# Tuning a helical minibinder against a pectinesterase inhibitor domain

The starting design was a 65-residue minibinder that laid its second helix across a largely helical face of the target, a pectinesterase inhibitor domain-containing protein from lamiid plants.

Target sequence: MVDAVTKKTVEIMDSIKELEKTNPEWIVPLSECSMFYYAVLKAAVPEAIAGLKKGVPKFAEMGMEDAAVEAETCEYSLKENGLNSPLSEKNTEIMDLSAVAKSIIRMLL

Starting binder sequence: SEELKLEKRTGQINAEAYGLLVERAKAAGESPATVGSHQRIHEHNQRRVERAERRLELEEIANNQ

Folding the sequences together gives this model.
């Protein structure tokens, strides 16, 4: 599940990059989303992996919750700027995937 | 690790800066979108601090095993 969150995060960041190329007027919310998803890739996912490897699944749970929060924060940025974007579907997919991963990890607590 | 301590310090500095930007934008009567942007970045950096702290705690746990 953590691997699935990682793969989806990479896909989303690639999509943001493409949207920035074709929608320069959306640069503010898209750059915010890039920053949020970068934190998922470089911090939240590594925290989850480390927690599982070290036998401290609580940190894996927290890493997956953080991934969902970053995706939700990206969605708030899009909505505040009035964007109707395919990125919203991707934000929902990540939130759902992270919630499933969190639920599985909680079974280990 | 020194990388995690730096990440924590960076997050603290940015969280403080954007907290001040939120207050200045409110006082100046700036748009809700501007205040919202500053608030989201402020909270993002608070999460950076929290994650760094948890990773430092995990390192301490591993070192004591």
């Amino acid at each position: 599940m953590v691997d699935a969150v990682t793969k989806k995060t990479v896909e989303i960041m690639d999509s943001i990059k493409e949207l920035e190329k074709t929608n320069p007027e959306w640069i503010v919310p898209l750059s915010e989303c890039s920053m949020f998803y970068y934190a998922v890739l470089k911090a939240a996912v590594p925290e989850a992996i480390a927690g599982l490897k070290k036998g401290v699944p609580k940190f894996a749970e927290m890493g997956m919750e953080d991934a969902a929060v970053e995706a939700e924060t990206c969605e708030y940025s899009l909505k505040e700027n009035g964007l109707n974007s395919p990125l919203s579907e991707k934000n929902t997919e990540i939130m759902d995937l992270s919630a499933v991963a969190k639920s599985i990890i909680r079974m280990l607590l | 690790s020194e990388e995690l301590k730096l990440e924590k310090r960076t997050g603290q500095i940015n969280a403080e800066a954007y907290g001040l930007l939120v207050e200045r934008a409110k006082a100046a009567g700036e748009s809700p979108a501007t205040v919202g942007s500053h608030q989201r970045i402020h909270e993002h950096n608070q999460r950076r601090v929290e994650r760094a702290e948890r990773r430092l705690e995990l390192e301490e746990i591993a070192n004591n095993q």

The binder's Arg40, Arg47, Arg51 and Arg54 formed salt bridges with acidic target residues. Its Ile41 and His44 rested against the target's Met35, while its Glu57 and Leu58 met the target's Phe59.

All structures and binding effects described here were computed, not measured. Each candidate carried one replacement in the template, meaning the best design up to that point.

## L58K

The binder's Leu58 lay against the target's Ala50, Lys54, Val56 and Phe59. With L58K, the complex was predicted to be far looser than with the template. No reliable pose emerged, probably because a charged side chain suited this mostly nonpolar patch poorly and faced a like charge on Lys54.

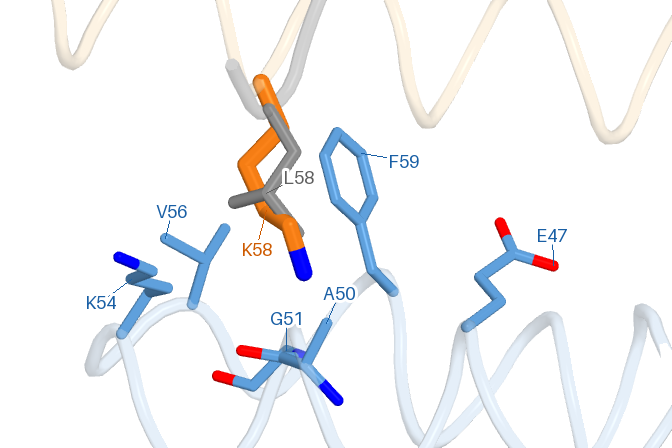
L58K overlaid on the template's pose near target Ala50, Lys54, Val56 and Phe59, with the old side chain gray, the new one orange and target residues blue. The close-ups each come from a single predicted structure, whose polar contacts are dashed; the discussion ignores those that don't recur across predictions.

## R51E

Arg51 of the binder touched the target's Ala43 and Ala44 and formed salt bridges with Asp66 and Glu70. Once R51E was introduced, the modelled interaction weakened sharply. The binder could not be placed with confidence, and the new carboxylate was likely repelled by those two acids.

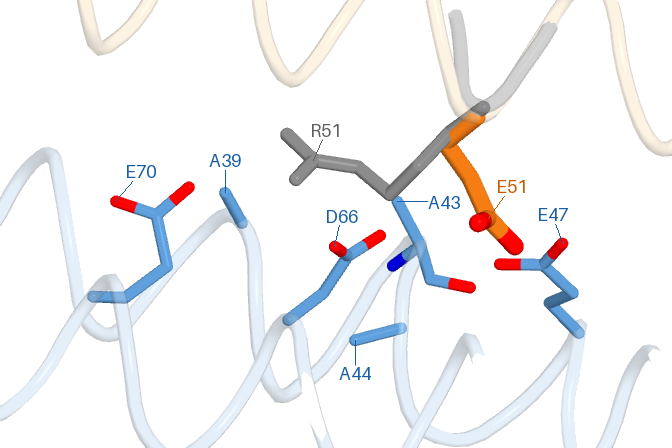
R51E overlaid on the template's pose near target Ala43, Asp66 and Glu70.

## R40V

The binder's Arg40 bridged the target's Glu32 and Glu80 and leaned on Thr73 and Ser77. Relative to the template, R40V was predicted to disfavor complex formation. Its pose was uncertain, but short, neutral valine could presumably replace neither salt bridge.

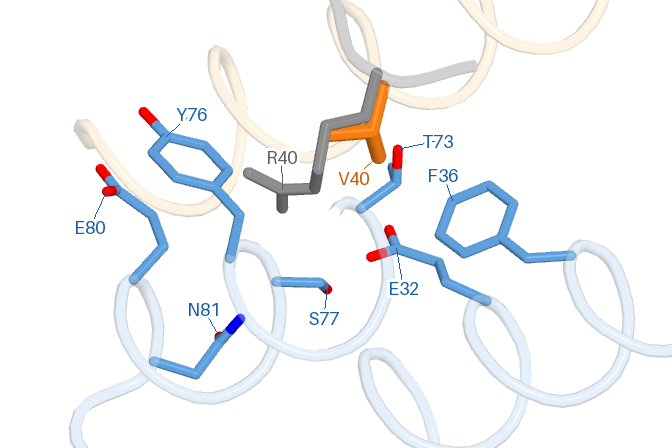
R40V with target Glu32, Thr73, Ser77 and Glu80.

## R54V

Arg54 of the binder paired with the target's Glu47 and Asp66 and touched Met62. Grafting R54V onto the template greatly loosened its predicted grip. No dependable pose remained, plausibly because both acids had lost a positive partner.

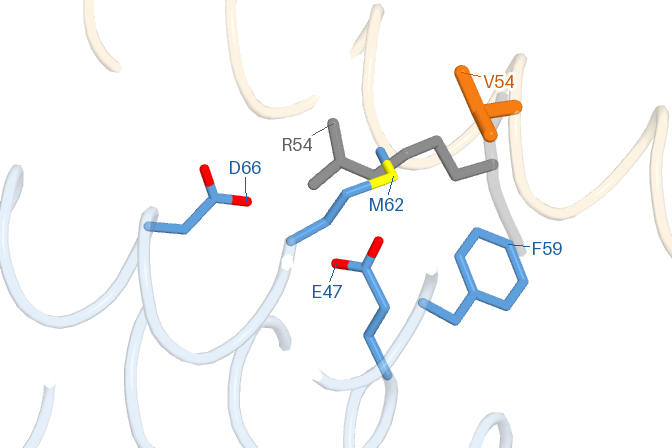
R54V with target Glu47, Met62 and Asp66.

## R54W

The same arginine, between the target's Glu47 and Asp66, was next replaced by tryptophan. For R54W, binding was expected to be weaker than the template's. The drop was smaller than with valine, though the pose was again unresolved. A large ring apparently could not substitute for the charge.

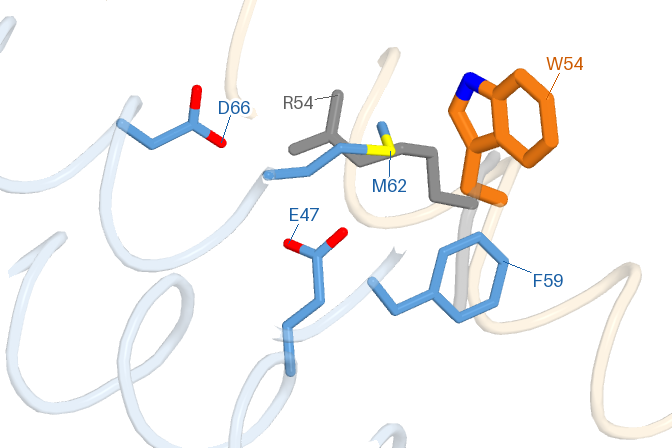
R54W with target Glu47, Phe59, Met62 and Asp66.

## P32D

The binder's Pro32 only grazed the target's Glu80. The complex bearing P32D was predicted to be about as tight as the template's. Aspartate also made only a glancing contact, suggesting that this position was too peripheral for its charge to matter. The replacement was not kept.

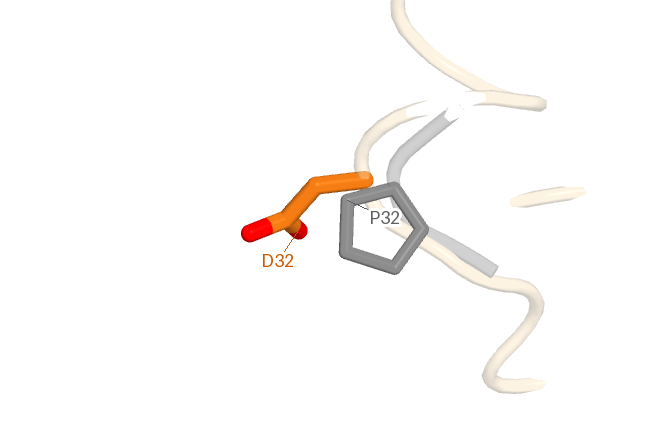
P32D, with no target residue close enough to be drawn.

## R54F

Phenylalanine was then tried in place of the binder's Arg54, which touched the target's Met62 alongside its salt bridges to Glu47 and Asp66. With R54F, the computed interaction became much weaker. No credible pose was found, again suggesting that an aromatic ring could not satisfy the two acids.

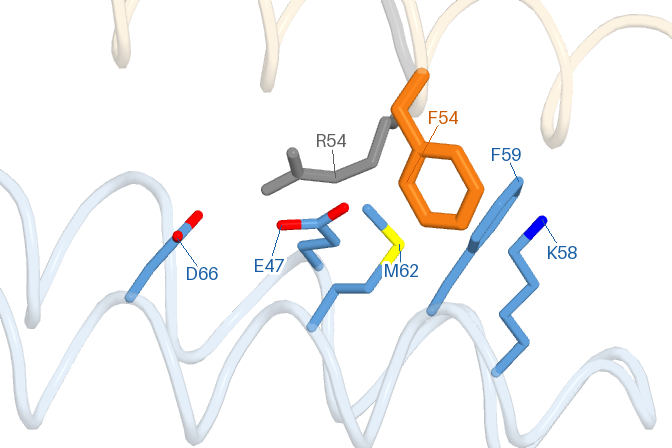
R54F overlaid on the template's pose near target Glu47, Phe59, Met62 and Asp66.

## R47M

The binder's Arg47 lay along the target's Val69 and formed a salt bridge with Glu70. In the predictions, R47M strongly disfavored complex formation, and the binder's placement became uncertain. Methionine offered a long, flexible chain, so the missing charged tip was the likelier cause.

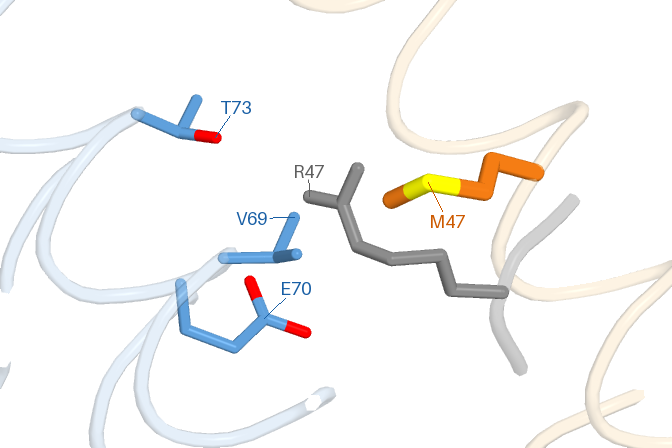
R47M with target Val69, Glu70 and Thr73.

## R51S

This replacement shortened the binder's Arg51, which reached past the target's Ala43 to Asp66 and Glu70. Adding R51S improved the template's modelled grip. Ser51 hydrogen-bonded to the target's Glu47. Elsewhere, the binder's Arg40 gained contact with Tyr76 and a hydrogen bond to Ser77, and its Arg55 bonded to the backbone of Lys42.

The smaller residue may have let the helix settle differently, outweighing the lost salt bridges. This candidate became the template.

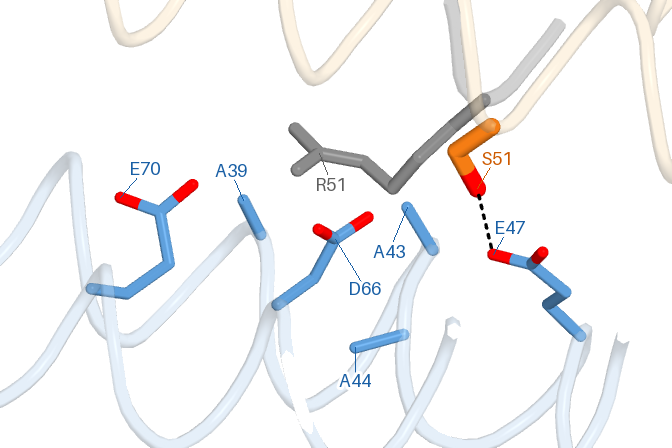
R51S with target Ala43, Glu47, Asp66 and Glu70.

## R47Q

In the new template, the binder's Arg47 touched the target's Val69, paired with Glu70 and hydrogen-bonded to Thr73. The R47Q variant was expected to bind far more weakly, and it had no trustworthy pose. Glutamine can donate hydrogen bonds but is neutral, so this result, like methionine's, pointed to a need for charge.

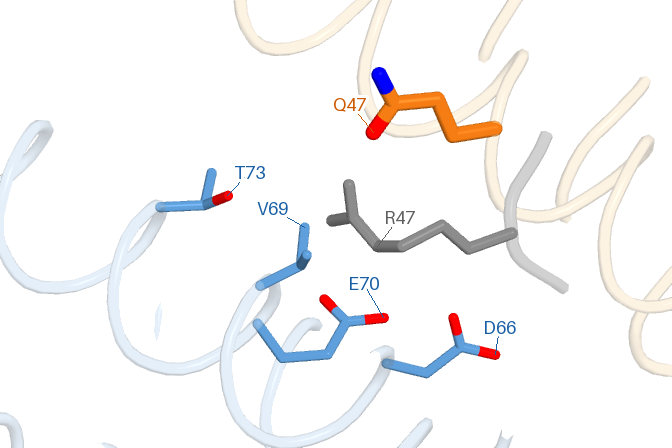
R47Q with target Val69, Glu70 and Thr73.

## H44F

The binder's His44 sat against the target's Met35 and Phe36 and hydrogen-bonded to Glu70. The complex bearing H44F was predicted to be tighter than the template's. Phe44 gave up the hydrogen bond but touched Met35, Phe36, Ala39 and Glu70, while the binder's Ile61 reached the target's Lys54. A larger, nonpolar ring probably filled this hydrophobic patch better. H44F joined R51S in the template.

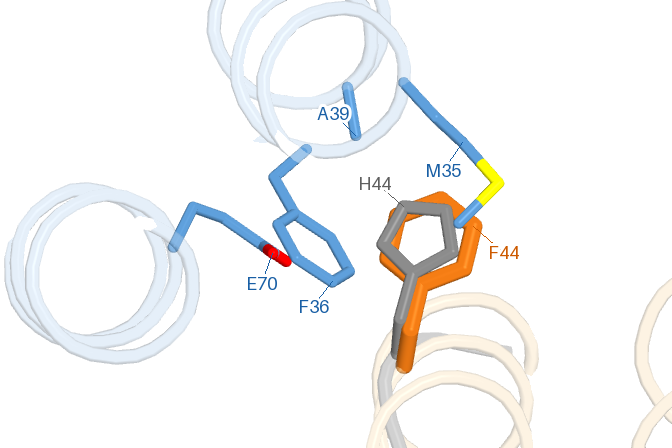
H44F with target Met35, Phe36, Ala39 and Glu70.

## S51A

Ser51 of the binder hydrogen-bonded to the target's Glu47. Once S51A was introduced, the computed interaction weakened. Alanine merely brushed Glu47 and Asp66, and the binder's Ile61 lost contact with the target's Lys54. Serine's advantage therefore seemed to involve its hydroxyl and not just its small size.

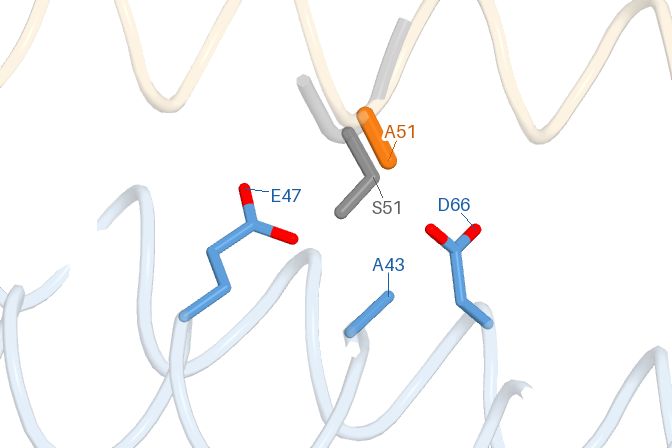
S51A with target Ala43, Glu47 and Asp66.

## S37G

The binder's Ser37 made a hydrogen bond to the target's Glu32. Relative to the template, S37G was predicted to disfavor binding heavily. Glycine lost that bond and only skimmed Glu80. Although the binder's Ile41 gained contact with Phe36, its Arg40 let go of Tyr76 and Ser77, and its Ile61 left Lys54. The missing hydroxyl and glycine's tendency to destabilize helices may both have contributed.

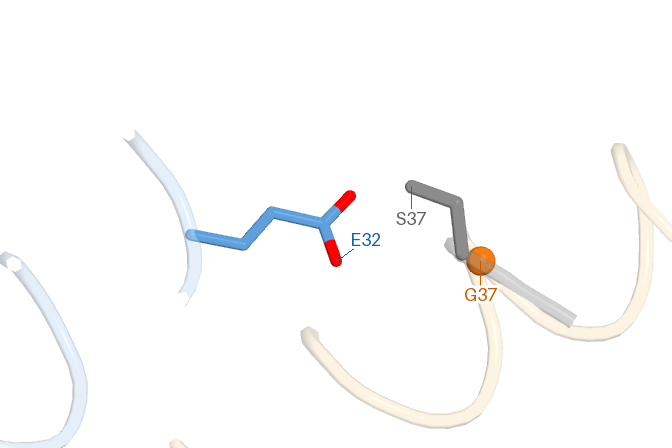
S37G with target Glu32.

## F44Y

Phe44 of the binder nestled against the target's Met35, Phe36, Ala39 and Glu70. Grafting F44Y onto the template loosened its predicted grip. Tyrosine kept the first three contacts but not Glu70. The binder's Arg47 packed onto Glu70 and its Ser51 bonded to the backbone of Ala43, while its Arg40 and Ile61 lost Tyr76 and Lys54, respectively. The added hydroxyl found no hydrogen-bond partner on the target and may have nudged the helix aside.

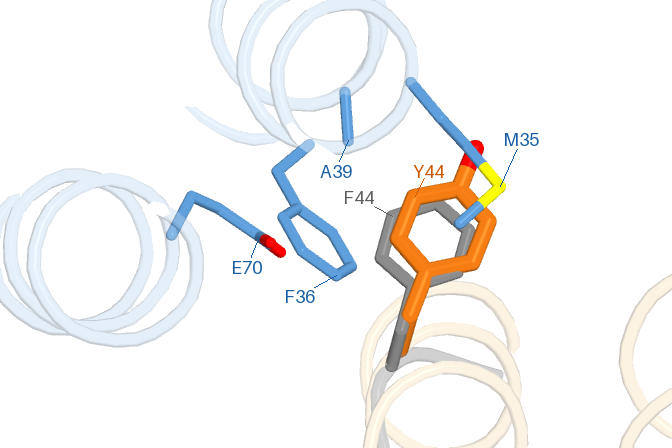
F44Y with target Met35, Phe36, Ala39 and Glu70.

## S51Y

Here a large ring replaced the binder's Ser51, the hydrogen-bond partner of the target's Glu47. For S51Y, binding was expected to be stronger than the template's. Tyr51 packed against Ala43, Asp66 and Glu70 and hydrogen-bonded to Glu70. The binder's Ile61 gained contact with Phe59 and its Gln65 bonded to the backbone of the target's Lys54, although its Arg40 lost Tyr76 and the bond to Ser77, and its Arg54 lost a contact with Phe59.

Tyrosine plausibly combined serine's ability to bond to an acid with more extensive packing. This candidate became the template.

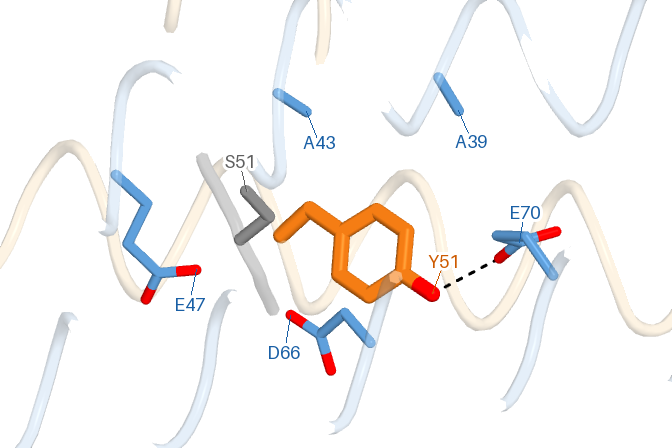
S51Y with target Ala43, Glu47, Asp66 and Glu70.

## R54S

The binder's Arg54 still touched the target's Met62 and bridged Glu47 and Asp66. The complex bearing R54S was predicted to be much looser than the template's, with no convincing pose. A small polar residue, like the bulkier neutral ones before it, apparently could not stand in for the salt bridges.

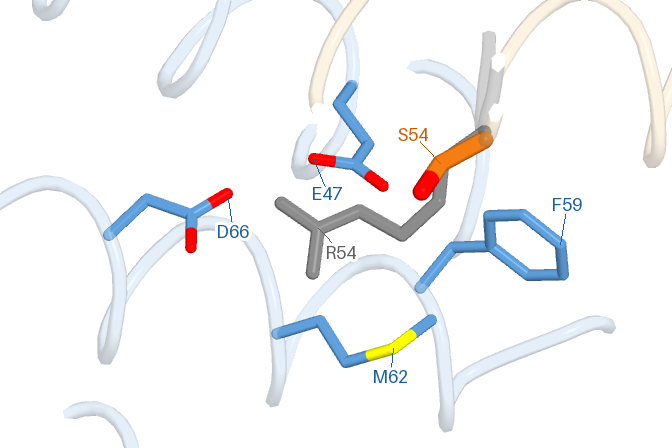
R54S overlaid on the template's pose near target Glu47, Met62 and Asp66.

## P32V

Pro32 of the binder remained at the fringe of the interface, just within reach of the target's Glu80. After P32V, the modelled interaction stayed essentially unaltered. Valine scarcely met Glu80 either. The binder's Arg40 regained its bond to Ser77 while its Arg55 lost Lys42, Ala43 and Glu47, shifts that valine's own contacts did not explain. The template kept its proline.

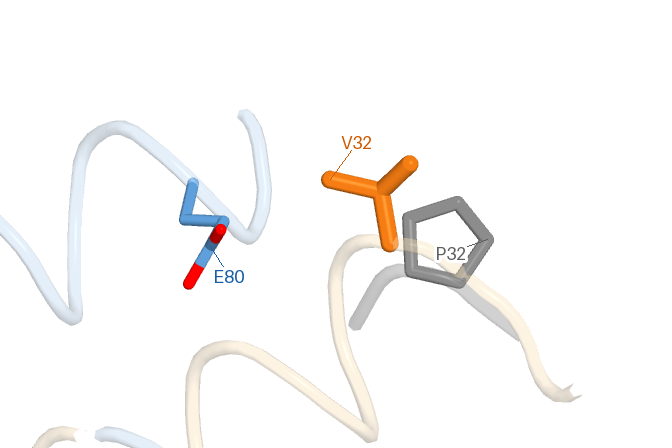
P32V with target Glu80.

## The resulting design

The best design carried H44F/S51Y, having reached Tyr51 from the original arginine by way of serine. It was predicted to bind far better than the starting design, with a confidently modelled interface.

Final binder sequence: SEELKLEKRTGQINAEAYGLLVERAKAAGESPATVGSHQRIHEFNQRRVEYAERRLELEEIANNQ

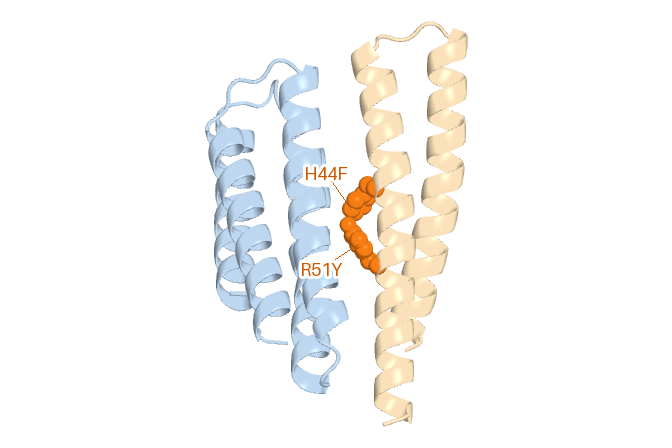
The whole final complex, with the target pale blue, the binder pale orange and the side chains that differ from the start shown as orange spheres.

## What the predictions favor against this target

The predictions favored a helix that met the target's acids with arginines at binder positions 40 (Glu32 and Glu80), 47 (Glu70) and 54 (Glu47 and Asp66). Every neutral replacement tried at these positions lowered predicted binding. Ser37, bonded to the target's Glu32, was also strongly preferred to glycine.

Position 51 showed that not every salt bridge was worth keeping. The predictions favored a hydroxyl-bearing residue there, best of all tyrosine, which could both pack and hydrogen-bond. Alanine fell short of serine, and glutamate was strongly disfavored.

The nonpolar patches called for nonpolar partners. Phenylalanine at 44 suited the target's Met35, Phe36 and Ala39 better than histidine or tyrosine, and leucine at 58 suited Ala50, Val56 and Phe59 far better than lysine. Peripheral position 32 tolerated both replacements tried. Overall, the predictions argued against removing the three key arginines, placing an acid beside the target's Asp66 and Glu70, or pushing polar groups into its hydrophobic patches.